# Substitutions in an antibody Fv against a DUF7674 domain-containing protein

The antibody covered a largely helical surface of the DUF7674 domain-containing protein, where hydrophobic side chains lay among arginines and glutamates. Nothing was assayed: all structures and effects on binding were predicted by a model.

Target sequence: MADDDAMTPEELLGRLVRLFPDFAEYWNGPDNDERDSDGSFTLHGAFGEFSAYFCERYEELPAERVQALAWLLSECMADPDSDLDDAAASGFLENVAAERFHGDFERYLIGRPLEFYAQWGEGQGL

Starting Fv: VH: EVQLVESGGGLVQPGGSLRLSCAASGFTISDAWMHWVRQAPGKGLEWVASIVLVYNLTYYADSVKGRFTISADTSKNTAYLQMNSLRAEDTAVYYCARDRESDDYPEGLDYWGQGTLVTVSS VL: DIQMTQSPSSLSASVGDRVTITCRASQSIVIFLAWYQQKPGKAPKLLIYSADNLESGVPSRFSGSRSGTDFTLTISSLQPEDFATYYCQQELKFPFTFGQGTKVEIK

Folding the sequences together gives this model.
């Protein structure tokens, strides 16, 4: 069953750019150091660069796409021992948790993504 | 107006190779997601491959991984499908299709070519 | 992979009938579903994108709807030119799978 296959960095990037096509400005921009010289990148690198995009663009993003991202995060974090879980948690959720939109984005999340994200926002000031 | 014209189909023996071309006009392929979709005689549609030039990414159906390569030449505004190690089950009409041109969000395959037939037979 | 289960596989209908075709995704695809019409010997033609948006130039008798993972294409009053095969496709997650098709035939 293909649904159980671990997501590759290329598959993750494809999922993110499908949801947010204008992420290209960040991914292909001169400041993206998450790609190695041969063009390769990691799960954490893809989520990390995407977190920068998400933080900057949140106010412009359609609600249905943000909801789809929340479900993608649930998919990524289904196995808490996986590299994909670690990348989603520390590469993305942790990076966006201190933003002014924290409470608004929290409403899209369920399960483990929500549990992780909520603990970062409480008492973090922030 | 947007047009997609496939070429390069034909009769080939099992294990052979073909290269399909998809010449685009009316839009710039580097701004779009380009796809190959095939249809075996009397059967349904099957997605084969995609190229996302903006991110320099390619994706393949499991049935063709390692045998097919999607590519593009932006100077010719043309996408390609290199098909190697062809099998009888690869016999199909091959369509190229554009994902919508909107910068904001994908909205389906809004333009298709007329297809090119690939027949893999001894 | 996301499986797209389309029903029925075929149907017979008369001009003027209301026709409903369903497509079920094996997991959530949000709104990332398109409907295509294909006539014999022709390329597919996009009818509906993003689950319920009518493509430009497509007659208003076509409509799409969603309830969870169930998607419906409706033709409110079937016309002679609507006899064709209809496909759904999910476009959220690679591979971008199609339903197996629904052939609409003259009764």
């Amino acid at each position: 069953m293909a649904d159980d296959d671990a997501m590759t960095p290329e598959e993750l990037l494809g999922r993110l750019v499908r949801l947010f096509p204008d992420f290209a400005e960040y991914w292909n921009g001169p400041d993206n150091d998450e790609r190695d010289s041969d063009g390769s990148f990691t799960l954490h690198g893809a989520f990390g660069e995407f977190s920068a995009y998400f933080c900057e663009r949140y106010e412009e993003l359609p609600a249905e796409r943000v909801q789809a991202l929340a479900w993608l995060l649930s998919e990524c974090m289904a196995d808490p021992d996986s590299d994909l879980d670690d990348a989603a948690a520390s590469g993305f959720l942790e990076n966006v948790a201190a933003e002014r939109f924290h409470g608004d984005f929290e409403r899209y999340l369920i399960g483990r993504p929500l549990e992780f994200y909520a603990q970062w926002g409480e008492g973090q000031g922030l | 107006e947007v047009q997609l014209v496939e070429s390069g189909g034909g009769l080939v023996q099992p294990g052979g190779s073909l290269r399909l071309s998809c010449a685009a006009s009316g839009f710039t392929i580097s701004d779009a997601w380009m796809h190959w979709v095939r249809q075996a005689p009397g059967k349904g549609l099957e997605w084969v491959a995609s190229i996302v030039l903006v991110y320099n990414l390619t994706y393949y159906a499991d049935s063709v991984k390692g045998r097919f390569t999607i590519s593009a030449d932006t100077s010719k505004n043309t996408a390609y499908l290199q098909m190697n190690s062809l099998r009888a089950e690869d016999t199909a009409v091959y369509y190229c299709a554009r994902d919508r041109e909107s910068d904001d969000y994908p909205e389906g395959l809004d333009y298709w070519g007329q297809g090119t037939l690939v027949t893999v037979s001894s | 992979d996301i499986q797209m289960t389309q029903s029925p596989s075929s149907l017979s209908a008369s001009v003027g009938d209301r026709v409903t075709i369903t497509c079920r995704a094996s997991q959530s695809i949000v709104i990332f579903l398109a409907w295509y019409q294909q006539k014999p010997g022709k390329a597919p033609k996009l009818l509906i994108y993003s689950a319920d948006n009518l493509e430009s130039g497509v007659p208003s008798r076509f409509s799409g709807s969603r309830s969870g993972t169930d998607f419906t294409l409706t033709i409110s009053s079937l016309q002679p030119e609507d006899f064709a095969t209809y496909y759904c496709q999910q476009e959220l997650k690679f591979p971008f799978t199609f339903g197996q098709g629904t052939k609409v035939e003259i009764k």

Numbering was sequential along each chain. Each mutant was compared with its template, the best design up to that point.

## Heavy-chain Tyr59 to Phe; light-chain Val30 to Leu and Phe94 to Arg

These substitutions were predicted to leave the antibody binding far less tightly. Heavy-chain Tyr59 had hydrogen-bonded to the backbone of target Glu10, and light-chain Val30 had rested against target Ala68 and Trp71. Phenylalanine lacks tyrosine's hydroxyl, but without a reliable model of the complex, the cause remained uncertain.

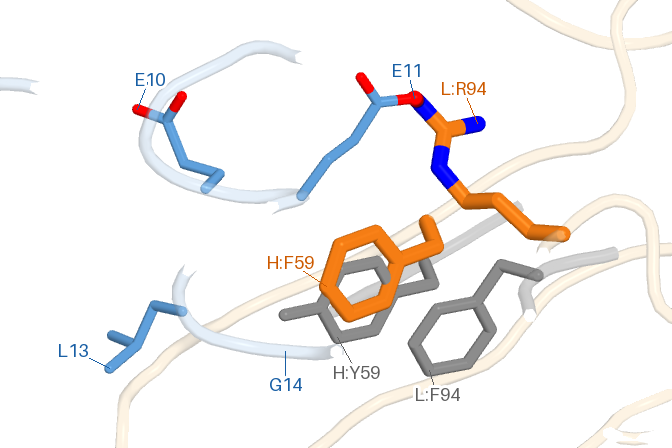
Heavy-chain Tyr59 to Phe and light-chain Phe94 to Arg (old side chains gray, new orange), with target Glu10 and Gly14 (blue). These views use one predicted model apiece and draw its polar contacts as dashes; the discussion ignores those that don't recur across predictions.

## Heavy-chain Trp33 to Glu and Val54 to Arg

This mutant's predicted engagement faded sharply. Heavy-chain Trp33 had covered target Val17 and Arg18; glutamate formed a salt bridge with the arginine but lost the valine. The antibody sat differently, and heavy-chain position 54 exchanged a backbone hydrogen bond to target Asn28 for a salt bridge with Glu75, near the like charge of target Arg15. New ion pairs apparently could not compensate for the original fit.

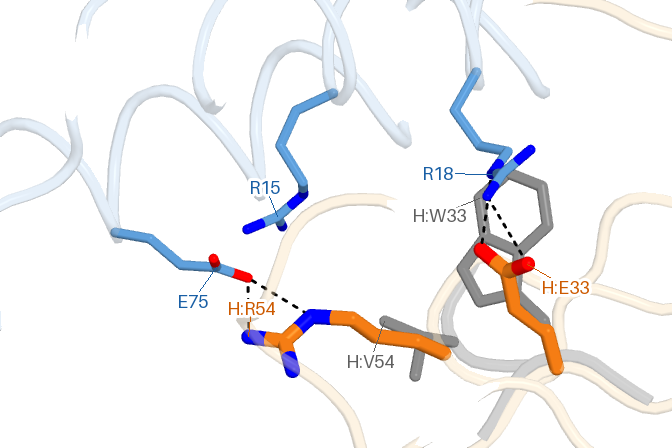
Heavy-chain Trp33 to Glu and Val54 to Arg with target Arg15, Arg18 and Glu75, the old binder superimposed on the new pose.

## Heavy-chain Asp99 to Phe and Tyr105 to Phe; light-chain Phe94 to Asn

The combination compromised predicted affinity. Heavy-chain Phe99 touched target Arg18 but could not reproduce aspartate's salt bridge, and heavy-chain Phe105 only grazed target Arg65, where tyrosine had packed. These losses may have outweighed a new backbone hydrogen bond from heavy-chain Pro106 to target Arg18.

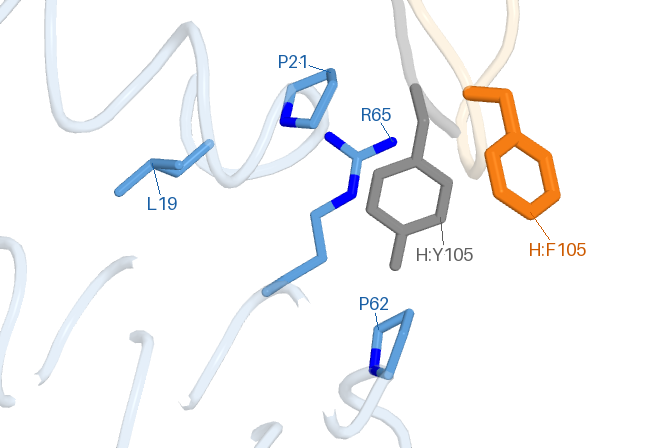
Heavy-chain Tyr105 to Phe, with target Pro21, Pro62 and Arg65.

## Heavy-chain Tyr55 to Met; light-chain Val30 to Trp

This pair left modelled binding about as tight. Methionine lost tyrosine's hydrogen bond to the backbone of target Ala24, but retained packing against Val17, Ala24 and Trp27 and added Leu13, suggesting that a flexible hydrophobic group suited this patch. The light-chain tryptophan met target Glu64 and Gln67 instead of Ala68 and Trp71. Neither substitution was kept.

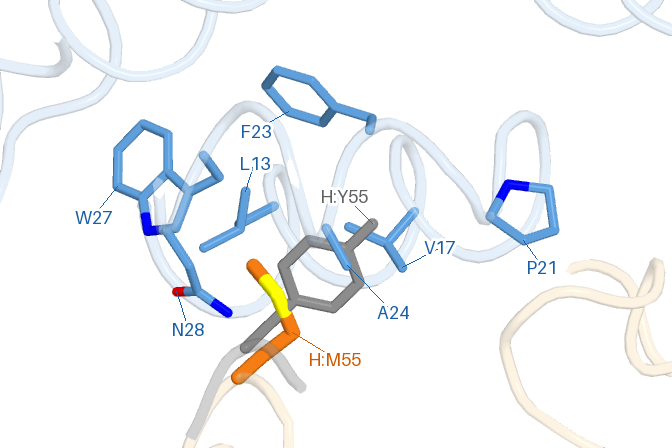
Heavy-chain Tyr55 to Met, with target Leu13, Val17, Ala24 and Trp27.

## Heavy-chain Tyr59 to Leu; light-chain Leu92 to Ala

Computed engagement fell steeply, and the antibody could not be placed reliably. Light-chain Leu92 had only brushed the target, so suspicion fell again on the heavy-chain hydroxyl that had bonded to target Glu10, although its effect was not isolated.

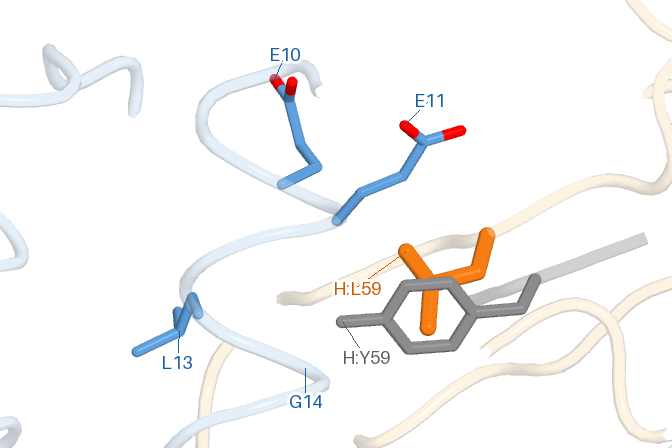
Heavy-chain Tyr59 to Leu, with target Glu10 and Gly14.

## Heavy-chain Tyr55 to His, Asp103 to Glu and Tyr105 to His; light-chain Phe96 to Tyr

These changes severely compromised predicted affinity, leaving no dependable structure. Smaller, more polar histidines may have packed poorly where the tyrosines had met target Val17, Trp27 and Arg65. The light-chain ring beside target Arg18 also acquired a hydroxyl.

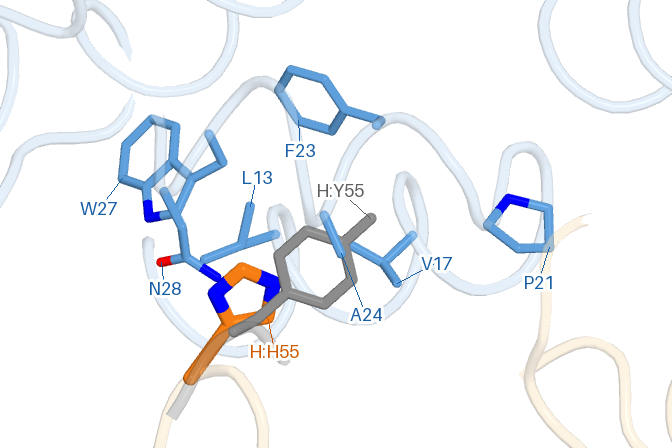
Heavy-chain Tyr55 to His, with target Val17, Ala24 and Trp27.

## Light-chain Ile31 to Thr and Glu91 to Asp

This mutant was predicted to bind more tightly, and it became the template. The shorter aspartate preserved both the salt bridge and the backbone hydrogen bond to target Arg18, while threonine, like isoleucine, scarcely reached target Glu64. The contacts did not explain the gain.

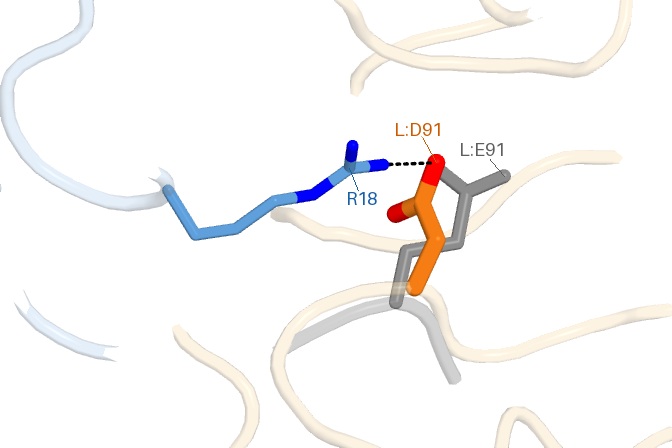
Light-chain Glu91 to Asp, with target Arg18.

## Heavy-chain Tyr55 to Thr, Glu107 to Gln and Gly108 to Ser

Engagement was expected to remain roughly steady, and the template was retained. Of tyrosine's contacts, the small threonine kept only target Leu13; the other two positions made no lasting contact. New packing of heavy-chain Val54 and Tyr105 against target Ala24 and Pro62, respectively, may have compensated.

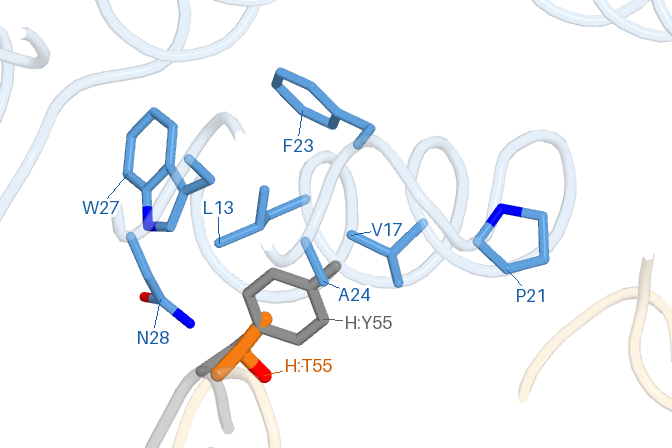
Heavy-chain Tyr55 to Thr, with target Leu13, Val17, Ala24 and Trp27.

## Heavy-chain Asp99 to Tyr and Tyr105 to Glu; light-chain Val30 to Ile and Phe32 to Gln

The set greatly reduced predicted affinity, and no trustworthy complex emerged. It removed an acid paired with target Arg18 and two aromatic rings lying against target Arg65, any of which could have mattered.

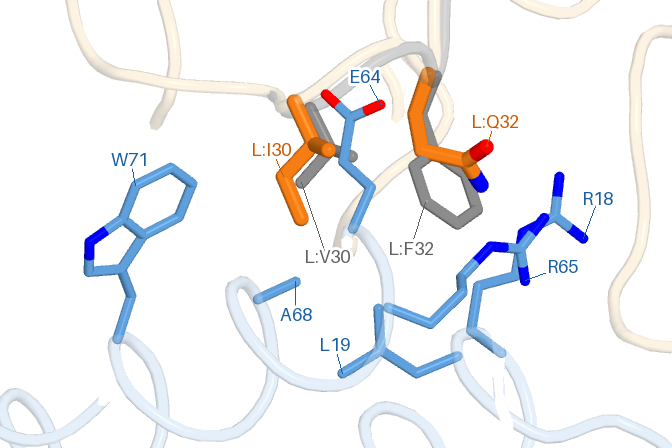
Light-chain Val30 to Ile and Phe32 to Gln, superimposed on the template's pose, with target Arg18, Arg65 and Trp71.

## Heavy-chain Ala32 to Tyr and Val54 to Glu; light-chain Val30 to Gly

Together these were predicted to tighten binding, and all were carried forward. Yet the tyrosine made no stable contact, glutamate lost the backbone hydrogen bond to target Asn28, and glycine gave up packing against target Glu64, Ala68 and Trp71. The benefit may have been indirect: heavy-chain Tyr59 gained packing and a hydrogen bond at the backbone of target Gly14, and heavy-chain Tyr105 reached target Pro21. Meanwhile, light-chain Arg66 and Asp91 lost their salt bridges to target Glu64 and Arg18.

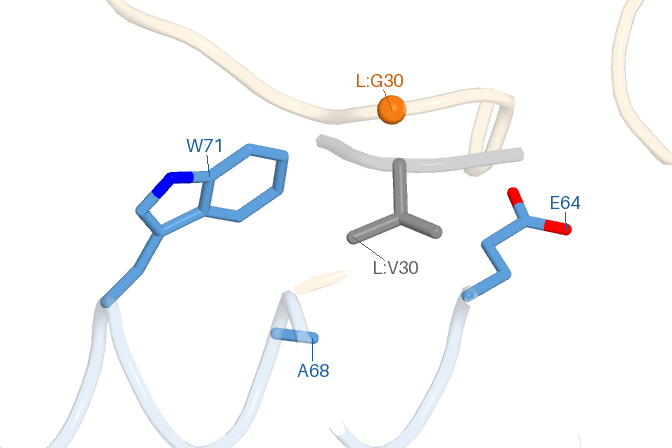
Light-chain Val30 to Gly, with target Glu64, Ala68 and Trp71.

## Heavy-chain Trp33 to Arg, Asp99 to Glu and Tyr105 to Phe; light-chain Phe94 to Tyr

Predicted engagement weakened greatly, with no reliable placement. Replacing the tryptophan against target Arg18 with another positive charge plausibly caused repulsion, although the accompanying substitutions could also have contributed.

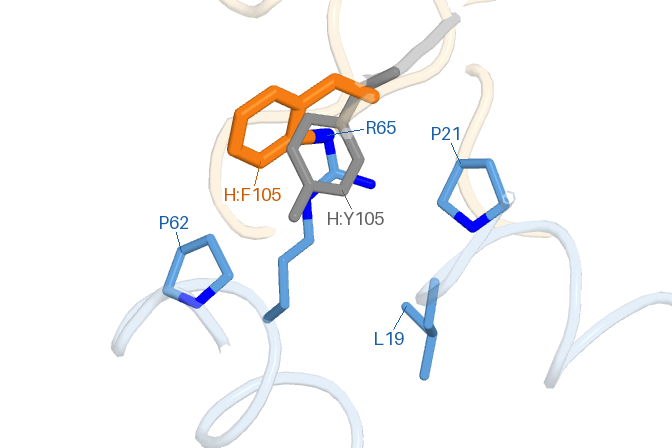
Heavy-chain Tyr105 to Phe, with target Pro21, Pro62 and Arg65.

## Light-chain Phe32 to Tyr and Phe96 to Tyr

The two added hydroxyls severely compromised predicted affinity. Light-chain Tyr32 and Tyr96 formed hydrogen bonds to target Arg65 and Arg18, respectively, and light-chain Asp91 regained its salt bridge. However, light-chain Thr31 lost the hydrogen bonds and packing it had by then acquired with target Glu64. That loss, or the cost of stripping water from the hydroxyls, may have dominated.

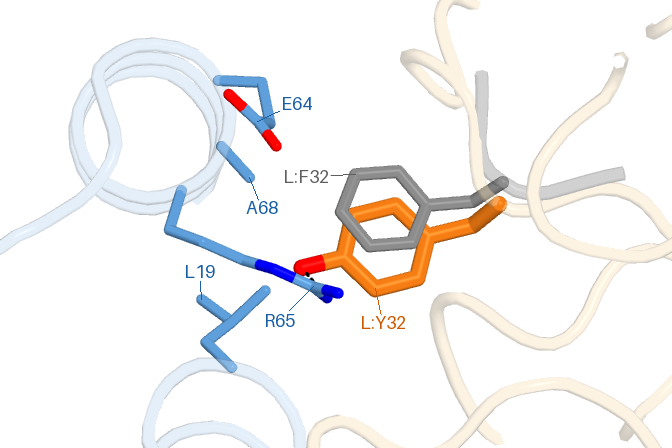
Light-chain Phe32 to Tyr, with target Leu19, Glu64, Arg65 and Ala68.

## Heavy-chain Leu53 to Ile, Leu57 to Phe, Asp99 to Glu and Asp104 to Gly

These substitutions were expected to leave the antibody binding more tightly, and the mutant became the template. Heavy-chain Phe57 spread across target Leu13, Val17 and Ala24, where leucine had reached only the first, and heavy-chain Glu99 preserved the salt bridge to target Arg18. The other two positions made little or no contact. Heavy-chain Tyr105 added packing against target Phe20 and heavy-chain Pro106 a backbone hydrogen bond to target Arg65, while heavy-chain Tyr59 released target Glu10. Broader hydrophobic coverage was a plausible, though unisolated, cause.

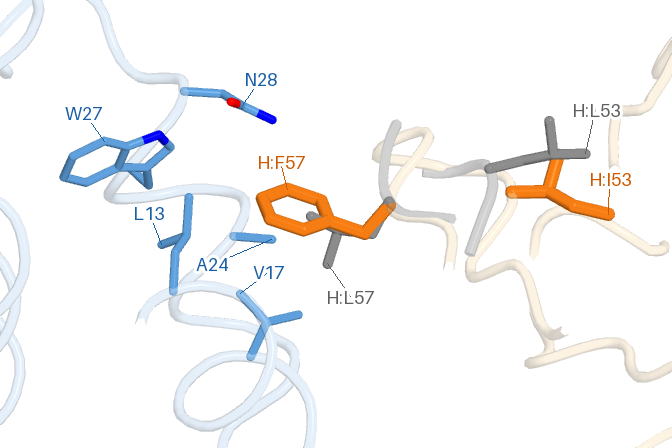
Heavy-chain Leu57 to Phe and Leu53 to Ile with target Leu13, Val17 and Ala24, the old binder superimposed on the new pose.

## Heavy-chain Phe57 to Val and Tyr59 to Met

Modelled engagement faded. Valine only skimmed the hydrophobic patch that phenylalanine had covered, and methionine lost the hydrogen bond to the backbone of target Gly14. Either loss could have accounted for the decline.

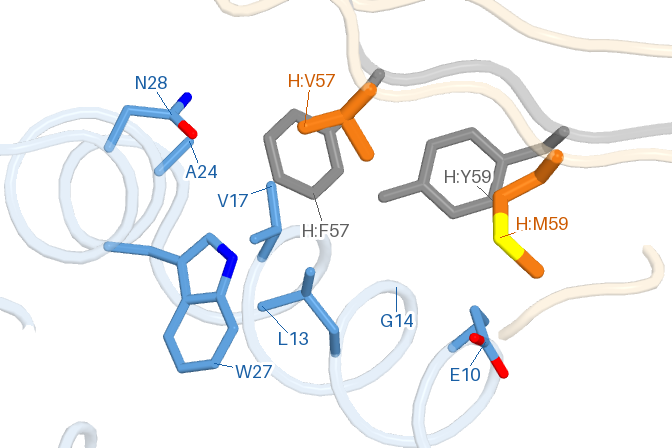
Heavy-chain Phe57 to Val and Tyr59 to Met, with target Leu13, Gly14, Val17 and Ala24.

## Light-chain Asp91 to Val and Phe96 to Leu

The pair spared predicted affinity but was not adopted. Valine retained the hydrogen bond to target Arg18, which came from the antibody's backbone and so needed no acid. Leucine packed against the same arginine, suggesting that a ring was dispensable there.

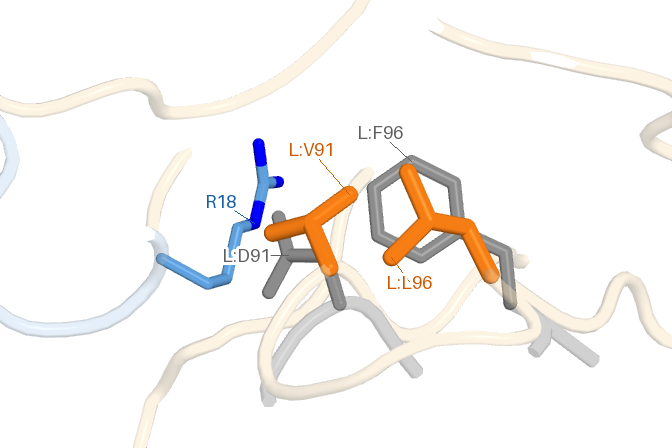
Light-chain Asp91 to Val and Phe96 to Leu, with target Arg18.

## Light-chain Ser28 to Thr and Leu92 to Phe

Predicted binding stayed about as tight, and the template stood. Threonine lay against target Trp71 as serine had, and phenylalanine made firmer contact with target Ala68 and Trp71 without evident benefit. Light-chain Asp91 traded its backbone hydrogen bond to target Arg18 for a salt bridge.

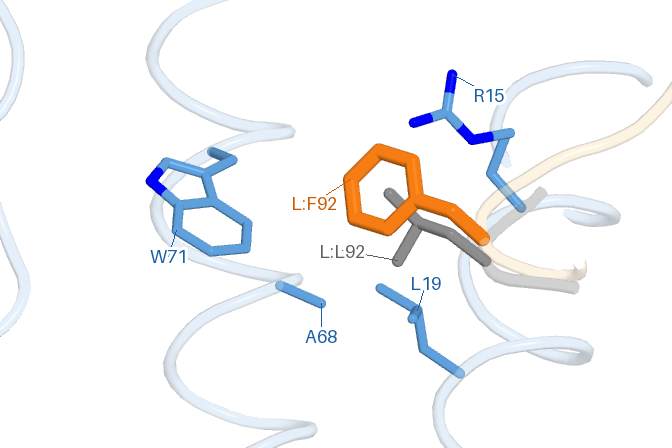
Light-chain Leu92 to Phe, with target Ala68 and Trp71.

## The final design and the target's preferences

The best design combined heavy-chain Ala32 to Tyr, Leu53 to Ile, Val54 to Glu, Leu57 to Phe, Asp99 to Glu and Asp104 to Gly with light-chain Val30 to Gly, Ile31 to Thr and Glu91 to Asp. Its interface was confidently modelled, and its predicted binding was far better than the starting Fv's.

Final Fv: VH: EVQLVESGGGLVQPGGSLRLSCAASGFTISDYWMHWVRQAPGKGLEWVASIVIEYNFTYYADSVKGRFTISADTSKNTAYLQMNSLRAEDTAVYYCARERESDGYPEGLDYWGQGTLVTVSS VL: DIQMTQSPSSLSASVGDRVTITCRASQSIGTFLAWYQQKPGKAPKLLIYSADNLESGVPSRFSGSRSGTDFTLTISSLQPEDFATYYCQQDLKFPFTFGQGTKVEIK

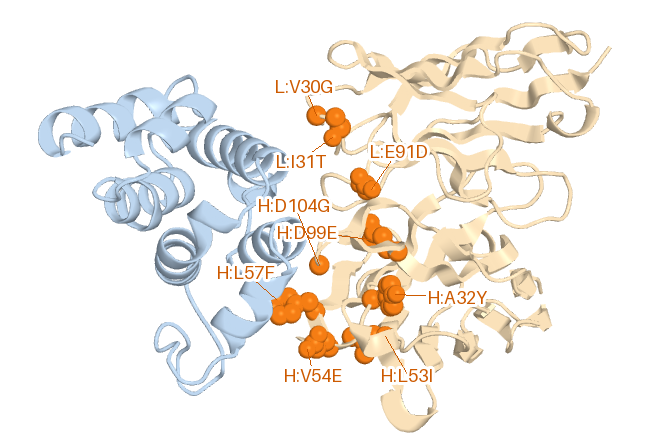
The final complex, with the target pale blue, the antibody pale orange and side chains differing from the start as orange spheres.

Because substitutions came in groups, preferences at single positions remained inferences. The predictions favored surrounding target Arg18 with an acid at heavy-chain 99, tryptophan at heavy-chain 33, the backbone of light-chain 91 and nonpolar side chains at light-chain 94 and 96. They also favored heavy-chain Phe57 over target Leu13, Val17 and Ala24, the heavy-chain Tyr59 hydroxyl at the target backbone, and heavy-chain Tyr105 and light-chain Phe32 against target Arg65. Heavy-chain 55 and light-chain 30 and 91 accepted some very different side chains. The changes to avoid, on these predictions, were charges at heavy-chain 33, removal of the acid at heavy-chain 99, replacement of heavy-chain Tyr59 or Tyr105, and hydroxyls added together at light-chain 32 and 96.